Side-chain replacements in a minibinder against a DUF4911 protein

The starting design is a 93-residue minibinder that lays its first and third helices against a DUF4911 domain-containing protein from Desulfovibrionaceae. All structures and binding outcomes here are computed predictions, not laboratory measurements.

Target sequence, possibly one domain of the protein: MYIQIAPSDIAIFRFLMEAVDNLALFTIADRFKGILLLRYSPHQEREFREFMNGLKQEIDIKFLPNPSNPA

Starting binder: SRYRRIRRRYITRLLFRLLAVYRRLQAEGGLSDEEFFEILAAEADRILDEVIEDIEEELEDDPDEADDIIEEVRDQAIDAVPFFTRLFAEANA

In silico complex, binder last:
Amino acid sequence: MYIQIAPSDIAIFRFLMEAVDNLALFTIADRFKGILLLRYSPHQEREFREFMNGLKQEIDIKFLPNPSNPA
Amino acid sequence: SRYRRIRRRYITRLLFRLLAVYRRLQAEGGLSDEEFFEILAAEADRILDEVIEDIEEELEDDPDEADDIIEEVRDQAIDAVPFFTRLFAEANA
């Protein structure tokens, strides 16, 4: 799952994910655009989606389709 | 497990409420770093008291588990206040 957030919100996102026992793992795909790749266990998909739905009330999150071929 | 689910739920509630406070204070502007810290710490104490009461109610049948979760939630509040204070200071630098 790819998301886009403000680059200044990346530290907040990392702090929150660490506080909830890394409910998902994330990789910074584009630090300047704030694009993150999130990976989560299928067994935790419901909990992860509930967490993300709550979080989008507090920060602006764009849920992206998979980017076309990485350059 | 019940322990892990309850812990996650209350930590999430604490941190989302603190994040909302951070966003509100940052948007208002005009605060010194010390004023921001004092307001956020007071809000964290208020939120923590409410969360602790809810944990004790939900886990009335297992006070030892409640105490363990309360300790972890308290530890997150202790970590969160300086984290958001640092972010506030960096944004205003």

Along binder helix 1, Ile11, Thr12, Leu15, Phe16 and Leu19 cover a largely hydrophobic target surface that includes Ile12, Phe15, Leu16, Ala19, Phe51 and Leu55. Salt bridges flank it: binder Arg7, Arg8 and Arg23 pair with target Asp21, Glu47 and Asp9, respectively. From helix 3, Gln76, Asp79, Ala80, Phe83 and Leu87 rest against the target helix bearing Ala11, Ile12, Phe15 and Ala19.

Each variant is made from the parent, the best design so far. Below, residues belong to the binder unless marked as the target's.

Problem 1. What do R4N, F16N and L19R do together?

Solution. The modelled interaction gets much weaker. Asn16 hydrogen-bonds to the backbone of target Gly54 but loses the phenylalanine's contact with target Phe51. Arg19 stays against target Ile12 and adds a salt bridge to target Asp9, while position 4 remains peripheral. The new polar bonds probably cannot repay the loss of two hydrophobic side chains.

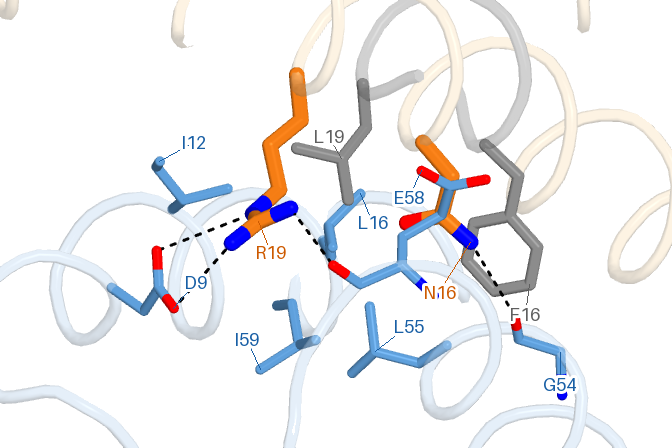
L19R and F16N near target Asp9, Ile12, Gly54 and Glu58, with old side chains gray, new ones orange and target residues blue. Dashes in these pictures mark polar contacts in a single prediction; the discussion ignores those that don't recur across predictions.

Problem 2. How does A80G compare with the parent?

Solution. The modelled interaction is essentially unchanged, and the parent stays. Ala80 rests on target Phe15, which glycine only grazes, so the methyl group seems to contribute little.

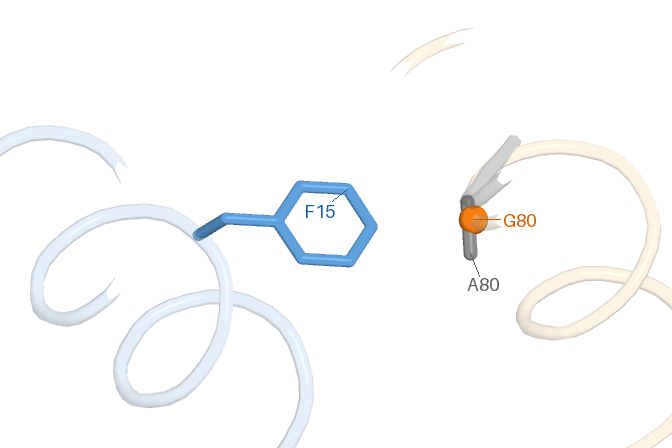
A80G beside target Phe15.

Problem 3. What follows from R4P, T12G and F16L?

Solution. The modelled interaction gets stronger, and this variant becomes the parent. Leu16 keeps the phenylalanine's contacts with target Phe51, Gly54 and Leu55. Gly12 mostly withdraws from target Phe51, and Pro4 loses a marginal contact with target Gln44. Elsewhere, Ala20 now meets target Glu58. Smaller side chains may let the helix settle better, though no single replacement can be credited.

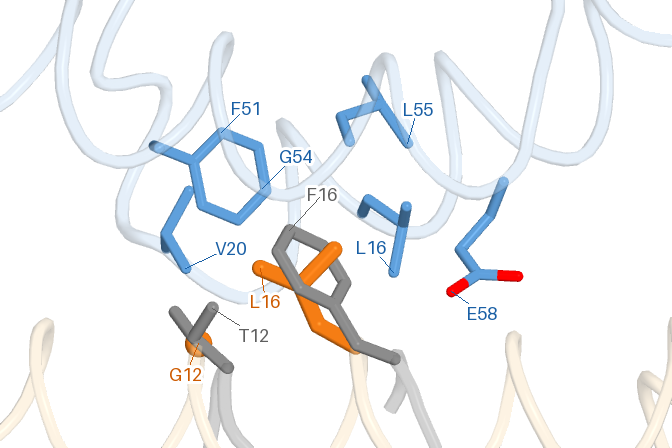
F16L and T12G with target Val20, Phe51, Gly54 and Leu55.

Problem 4. How does a variant with R8Q, L15D and L19A fare?

Solution. Its modelled interaction is far weaker. Gln8 lacks the salt bridge to target Glu47, Asp15 loses target Phe15, and Ala19 no longer reaches target Ile12. Asp15 also puts a carboxylate against target Leu16, where shedding water is probably costly.

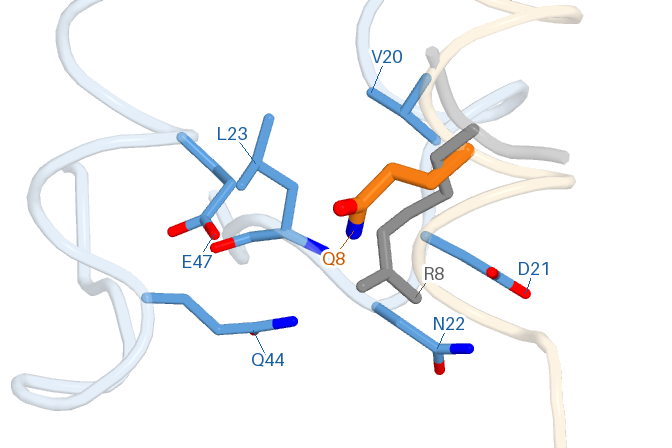
R8Q near target Val20, Asp21, Leu23 and Glu47.

Problem 5. What is the effect of Y3D, R23K and Q76R?

Solution. They weaken the modelled interaction. Position 3 makes no lasting contact either way. Lys23 keeps the bridge to target Asp9 but not the hydrogen bond to the backbone of target Glu58, and Arg76 stays on target Ala19. Elsewhere, Arg8 trades its bridge to target Glu47 for one to target Asp21, and Ile11 and Leu15 lose some packing. This variant alone cannot show which replacement is responsible.

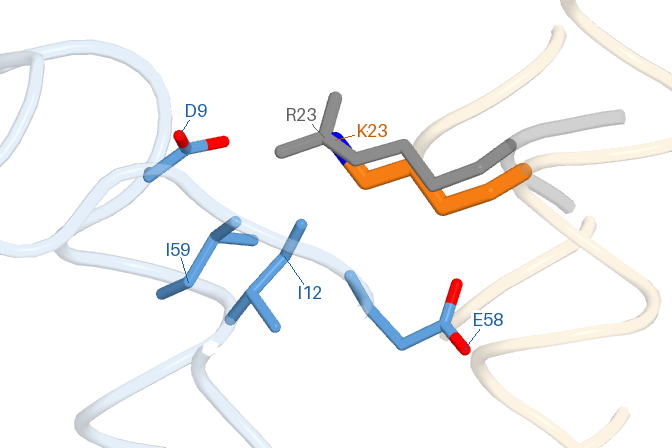
R23K with target Asp9, Ile12, Glu58 and Ile59.

Problem 6. What happens with Y22L, A80N and L87P?

Solution. The modelled interaction weakens sharply. Pro87 gives up the leucine's contact with target Ile12, and Leu22 loses the tyrosine's faint one. Asn80 still meets target Phe15, but with a larger, polar group. Proline, which lacks a backbone amide hydrogen, may also disturb helix 3.

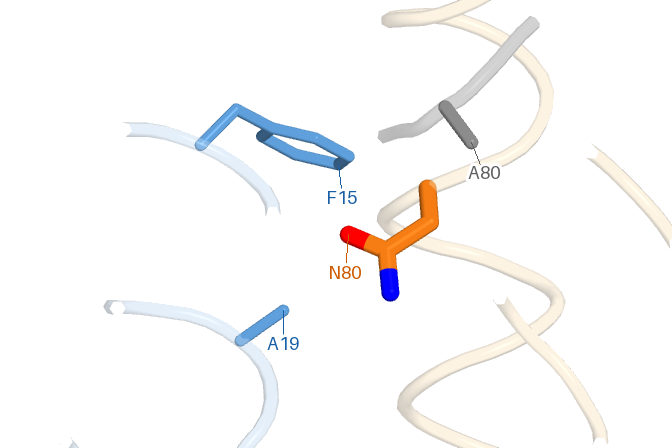
A80N beside target Phe15 and Ala19.

Problem 7. What does A80M do alone?

Solution. It makes the modelled interaction much weaker. Methionine lies on target Phe15 as alanine does, while Ala20 leaves target Glu58 and Leu19 gains target Ile59. These modest shifts hardly explain so large an effect. Since glycine is tolerated here, limited room is a plausible cause.

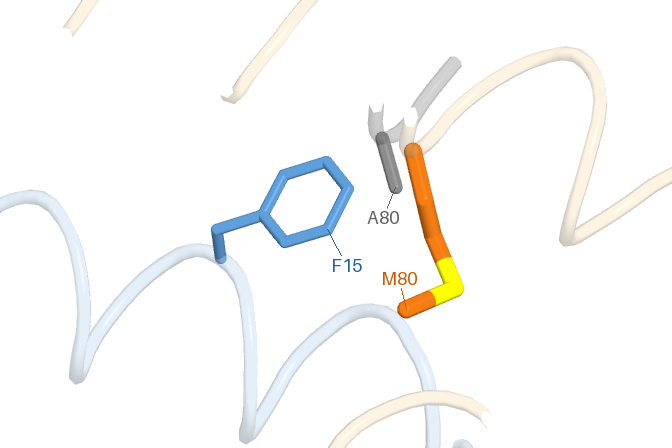
A80M beside target Phe15.

Problem 8. What does R23K do alone?

Solution. The modelled interaction strengthens, and Lys23 is carried into the new parent. Lysine keeps the salt bridge to target Asp9 and drops the hydrogen bond to the backbone of target Glu58, which is apparently dispensable. Further along the helix, Arg8 now bridges target Asp21 as well as target Glu47. A subtle change in how the helix sits may account for the gain.

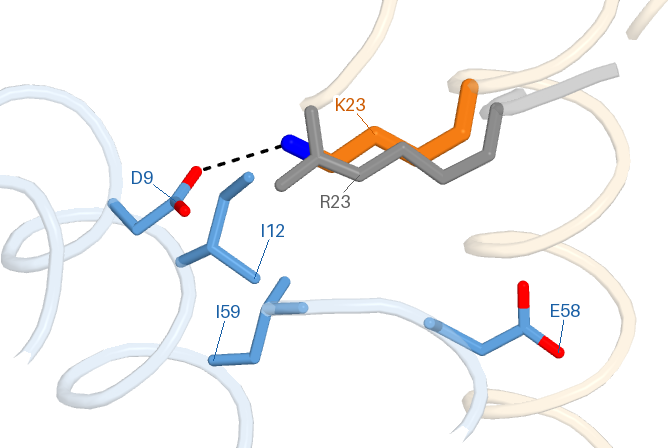
R23K near target Asp9 and Glu58.

Problem 9. How do R8M, K23R and F83Y compare with this parent?

Solution. A much weaker modelled interaction results. Neutral Met8 forfeits both salt bridges and lies against target Leu23 and Gln44. Arg23 regains its backbone hydrogen bond but does not pair with target Asp9. Tyr83 bonds to the backbone of target Ala11 and loses target Ile12. Lost charge pairing at both ends of the site probably contributes.

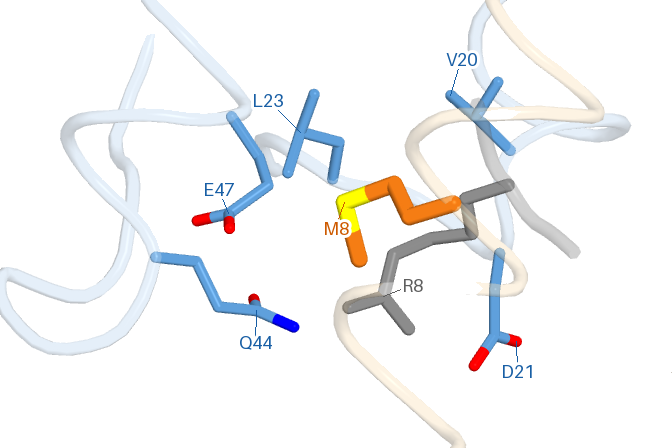
R8M among target Asp21, Leu23, Gln44 and Glu47.

Problem 10. What comes of R7N, L16W and Y22S?

Solution. The modelled interaction becomes far weaker. Asn7 loses the bridge to target Asp21, and Ser22 the light touch on target Ile12. Trp16 meets the same target residues as leucine, so its bulk brings no new partner. The missing charge, crowding at position 16, or both could be responsible.

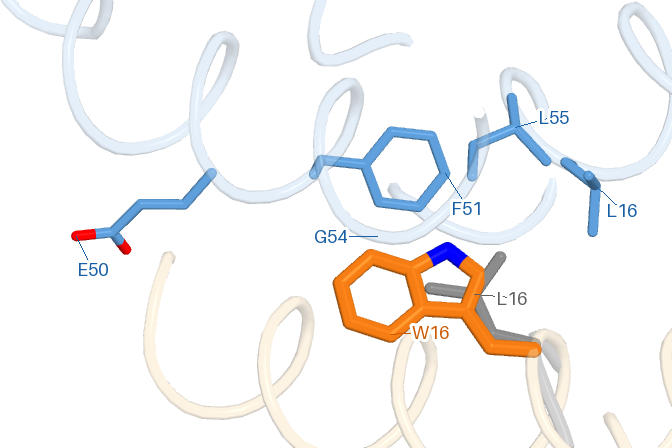
L16W with target Phe51, Gly54 and Leu55.

Problem 11. How does Q76R fare by itself?

Solution. The modelled interaction gets weaker. Arg76 keeps the glutamine's contact with target Ala19, adds a hydrogen bond to that residue's backbone and forms a salt bridge with target Asp21. However, Arg8 loses both of its bridges, and Ile11 moves from target Ala19 to target Val20. The new arginine appears to compete with an existing charge network, costing more than it adds.

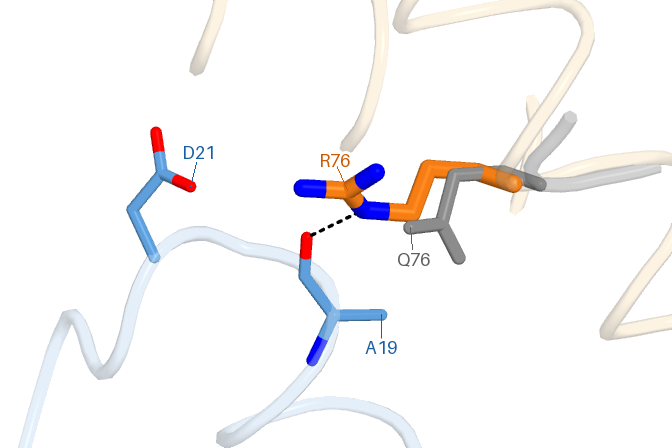
Q76R near target Ala19 and Asp21.

Problem 12. What do R7Y, R8K and L16M change?

Solution. They greatly weaken the modelled interaction. Tyr7 has no stable partner, and Lys8 turns to target Leu23 and Gln44, so neither retains the arginines' salt bridges. Met16 preserves the leucine's contacts, which points toward positions 7 and 8. Positive charge alone may not suffice at position 8, since lysine lacks arginine's reach and broad guanidinium group.

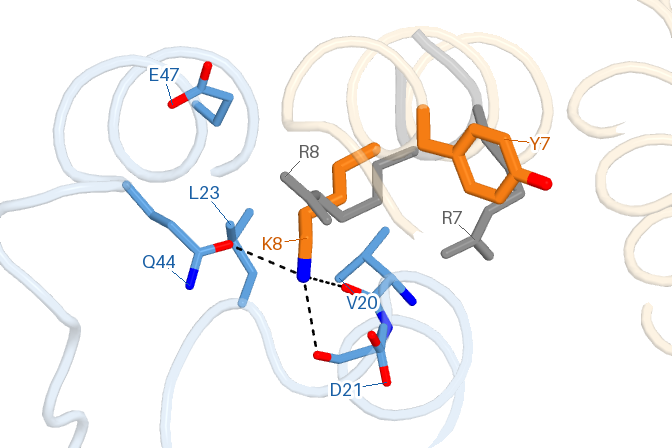
R8K and R7Y with target Asp21, Leu23, Gln44 and Glu47.

Problem 13. What is the result of I11Q?

Solution. This one replacement leaves the modelled interaction much weaker. Ile11 sits on target Ala19, whereas glutamine hydrogen-bonds to the backbone of target Asp21. Arg8 loses both bridges, and a new one from Arg5 to target Glu47 does not compensate. Isoleucine probably both covers a nonpolar spot and leaves Arg8 free to reach its partners.

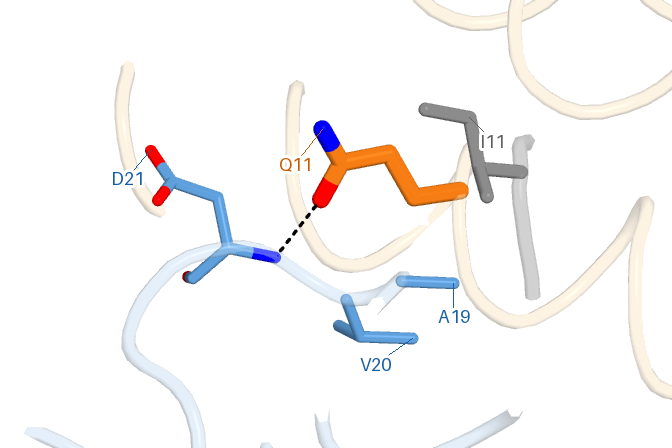
I11Q beside target Ala19, Val20 and Asp21.

Problem 14. How does the parent respond to L15K, A20E and Y22E?

Solution. The modelled interaction weakens greatly. Lys15 keeps the leucine's neighbours, target Phe15 and Leu16, and adds a backbone hydrogen bond, but brings a charge into a hydrophobic patch. Glu20 puts a negative charge beside target Glu58, where alanine is neutral, and Glu22 loses a marginal contact. Charge burial and repulsion are both likely costs.

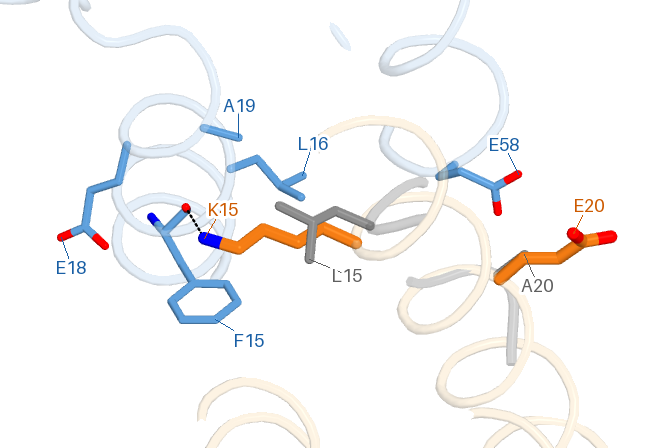
L15K and A20E near target Phe15, Leu16, Ala19 and Glu58.

Problem 15. Where do G12R, A20N and F83S lead?

Solution. They give a far weaker modelled interaction. Arg12 gains a salt bridge to target Glu50, and Asn20 a hydrogen bond to target Glu58. Ser83, however, loses the ring's contacts with target Ala11 and Ile12, while Ile11 and Gln76 leave target Ala19 and Arg8 stops bridging target Asp21. These losses seem to outweigh the new polar bonds.

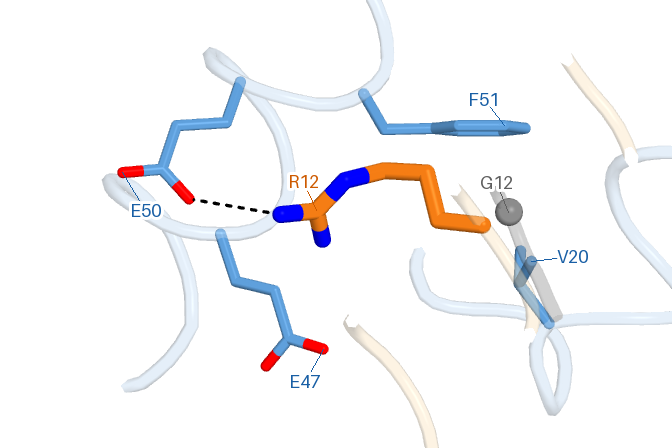
G12R with target Val20, Glu47, Glu50 and Phe51.

Problem 16. What about R7H, R8S and L15W?

Solution. The modelled interaction is much weaker than the parent's. His7 and Ser8 make none of the arginines' salt bridges, although serine bonds to the backbone of target Val20. Trp15 extends the leucine's contacts to target Ala19, while Gln76 and Ala80 lose theirs, suggesting that the large ring displaces helix 3.

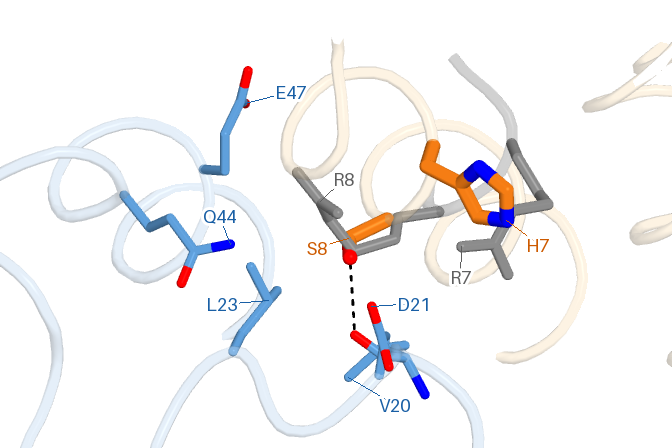
R8S and R7H near target Val20, Asp21 and Glu47.

Problem 17. What happens with R8I, L16E and F83Y?

Solution. Together they make the modelled interaction far weaker. Ile8 touches target Glu47 but cannot pair with its charge. Glu16 and Tyr83 each gain a hydrogen bond to the target backbone while losing a hydrophobic partner, target Phe51 and Ile12 respectively. Each exchange is plausibly unfavorable, but their shares cannot be separated.

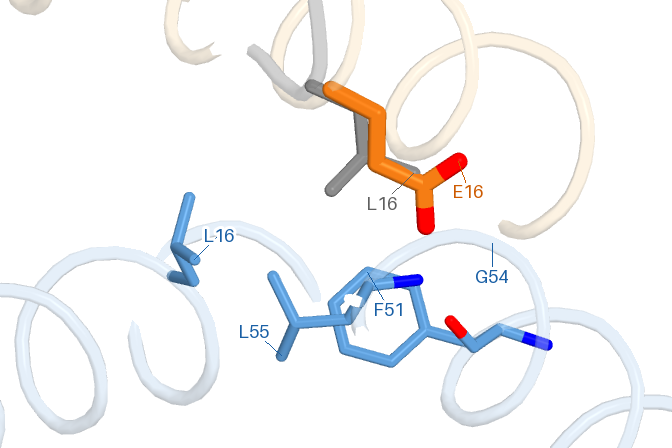
L16E with target Leu16, Phe51, Gly54 and Leu55.

The best design overall is the variant from Problem 8, carrying R4P, T12G, F16L and R23K. Its modelled interaction is much stronger than the starting design's, and its interface is predicted with confidence.

Final binder: SRYPRIRRRYIGRLLLRLLAVYKRLQAEGGLSDEEFFEILAAEADRILDEVIEDIEEELEDDPDEADDIIEEVRDQAIDAVPFFTRLFAEANA

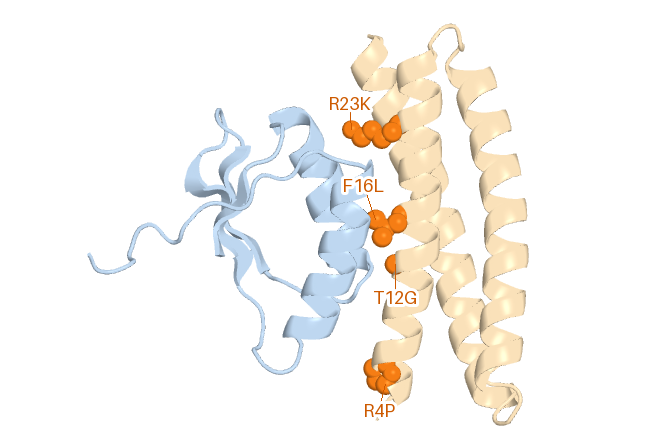
The final complex, with the target pale blue, the binder pale orange and side chains that differ from the start as orange spheres.

The predictions favor a hydrophobic strip on helix 1 with positive charge at each end. Medium-sized aliphatic side chains suit the strip: Ile11 on target Ala19, Leu15 on target Phe15 and Leu16, binder Leu16 on target Phe51 and Leu55, and Leu19 on target Ile12. At one end, Arg7 pairs with target Asp21, and Arg8 with both target Asp21 and Glu47. At the other, lysine is preferred to arginine at position 23, facing target Asp9. Helix 3 completes the cover with nonpolar Phe83 and Leu87 around target Ile12 and a small residue at position 80 against target Phe15.

The predictions disfavor polar or charged groups in the strip, bulk at position 80 and a competing arginine at position 76. Small residues at positions 12 and 20 also look suitable, though this, like most of the preferences, rests on combined replacements. An added hydrogen bond or salt bridge is not expected to help if it costs hydrophobic packing or the charge pairs of Arg8.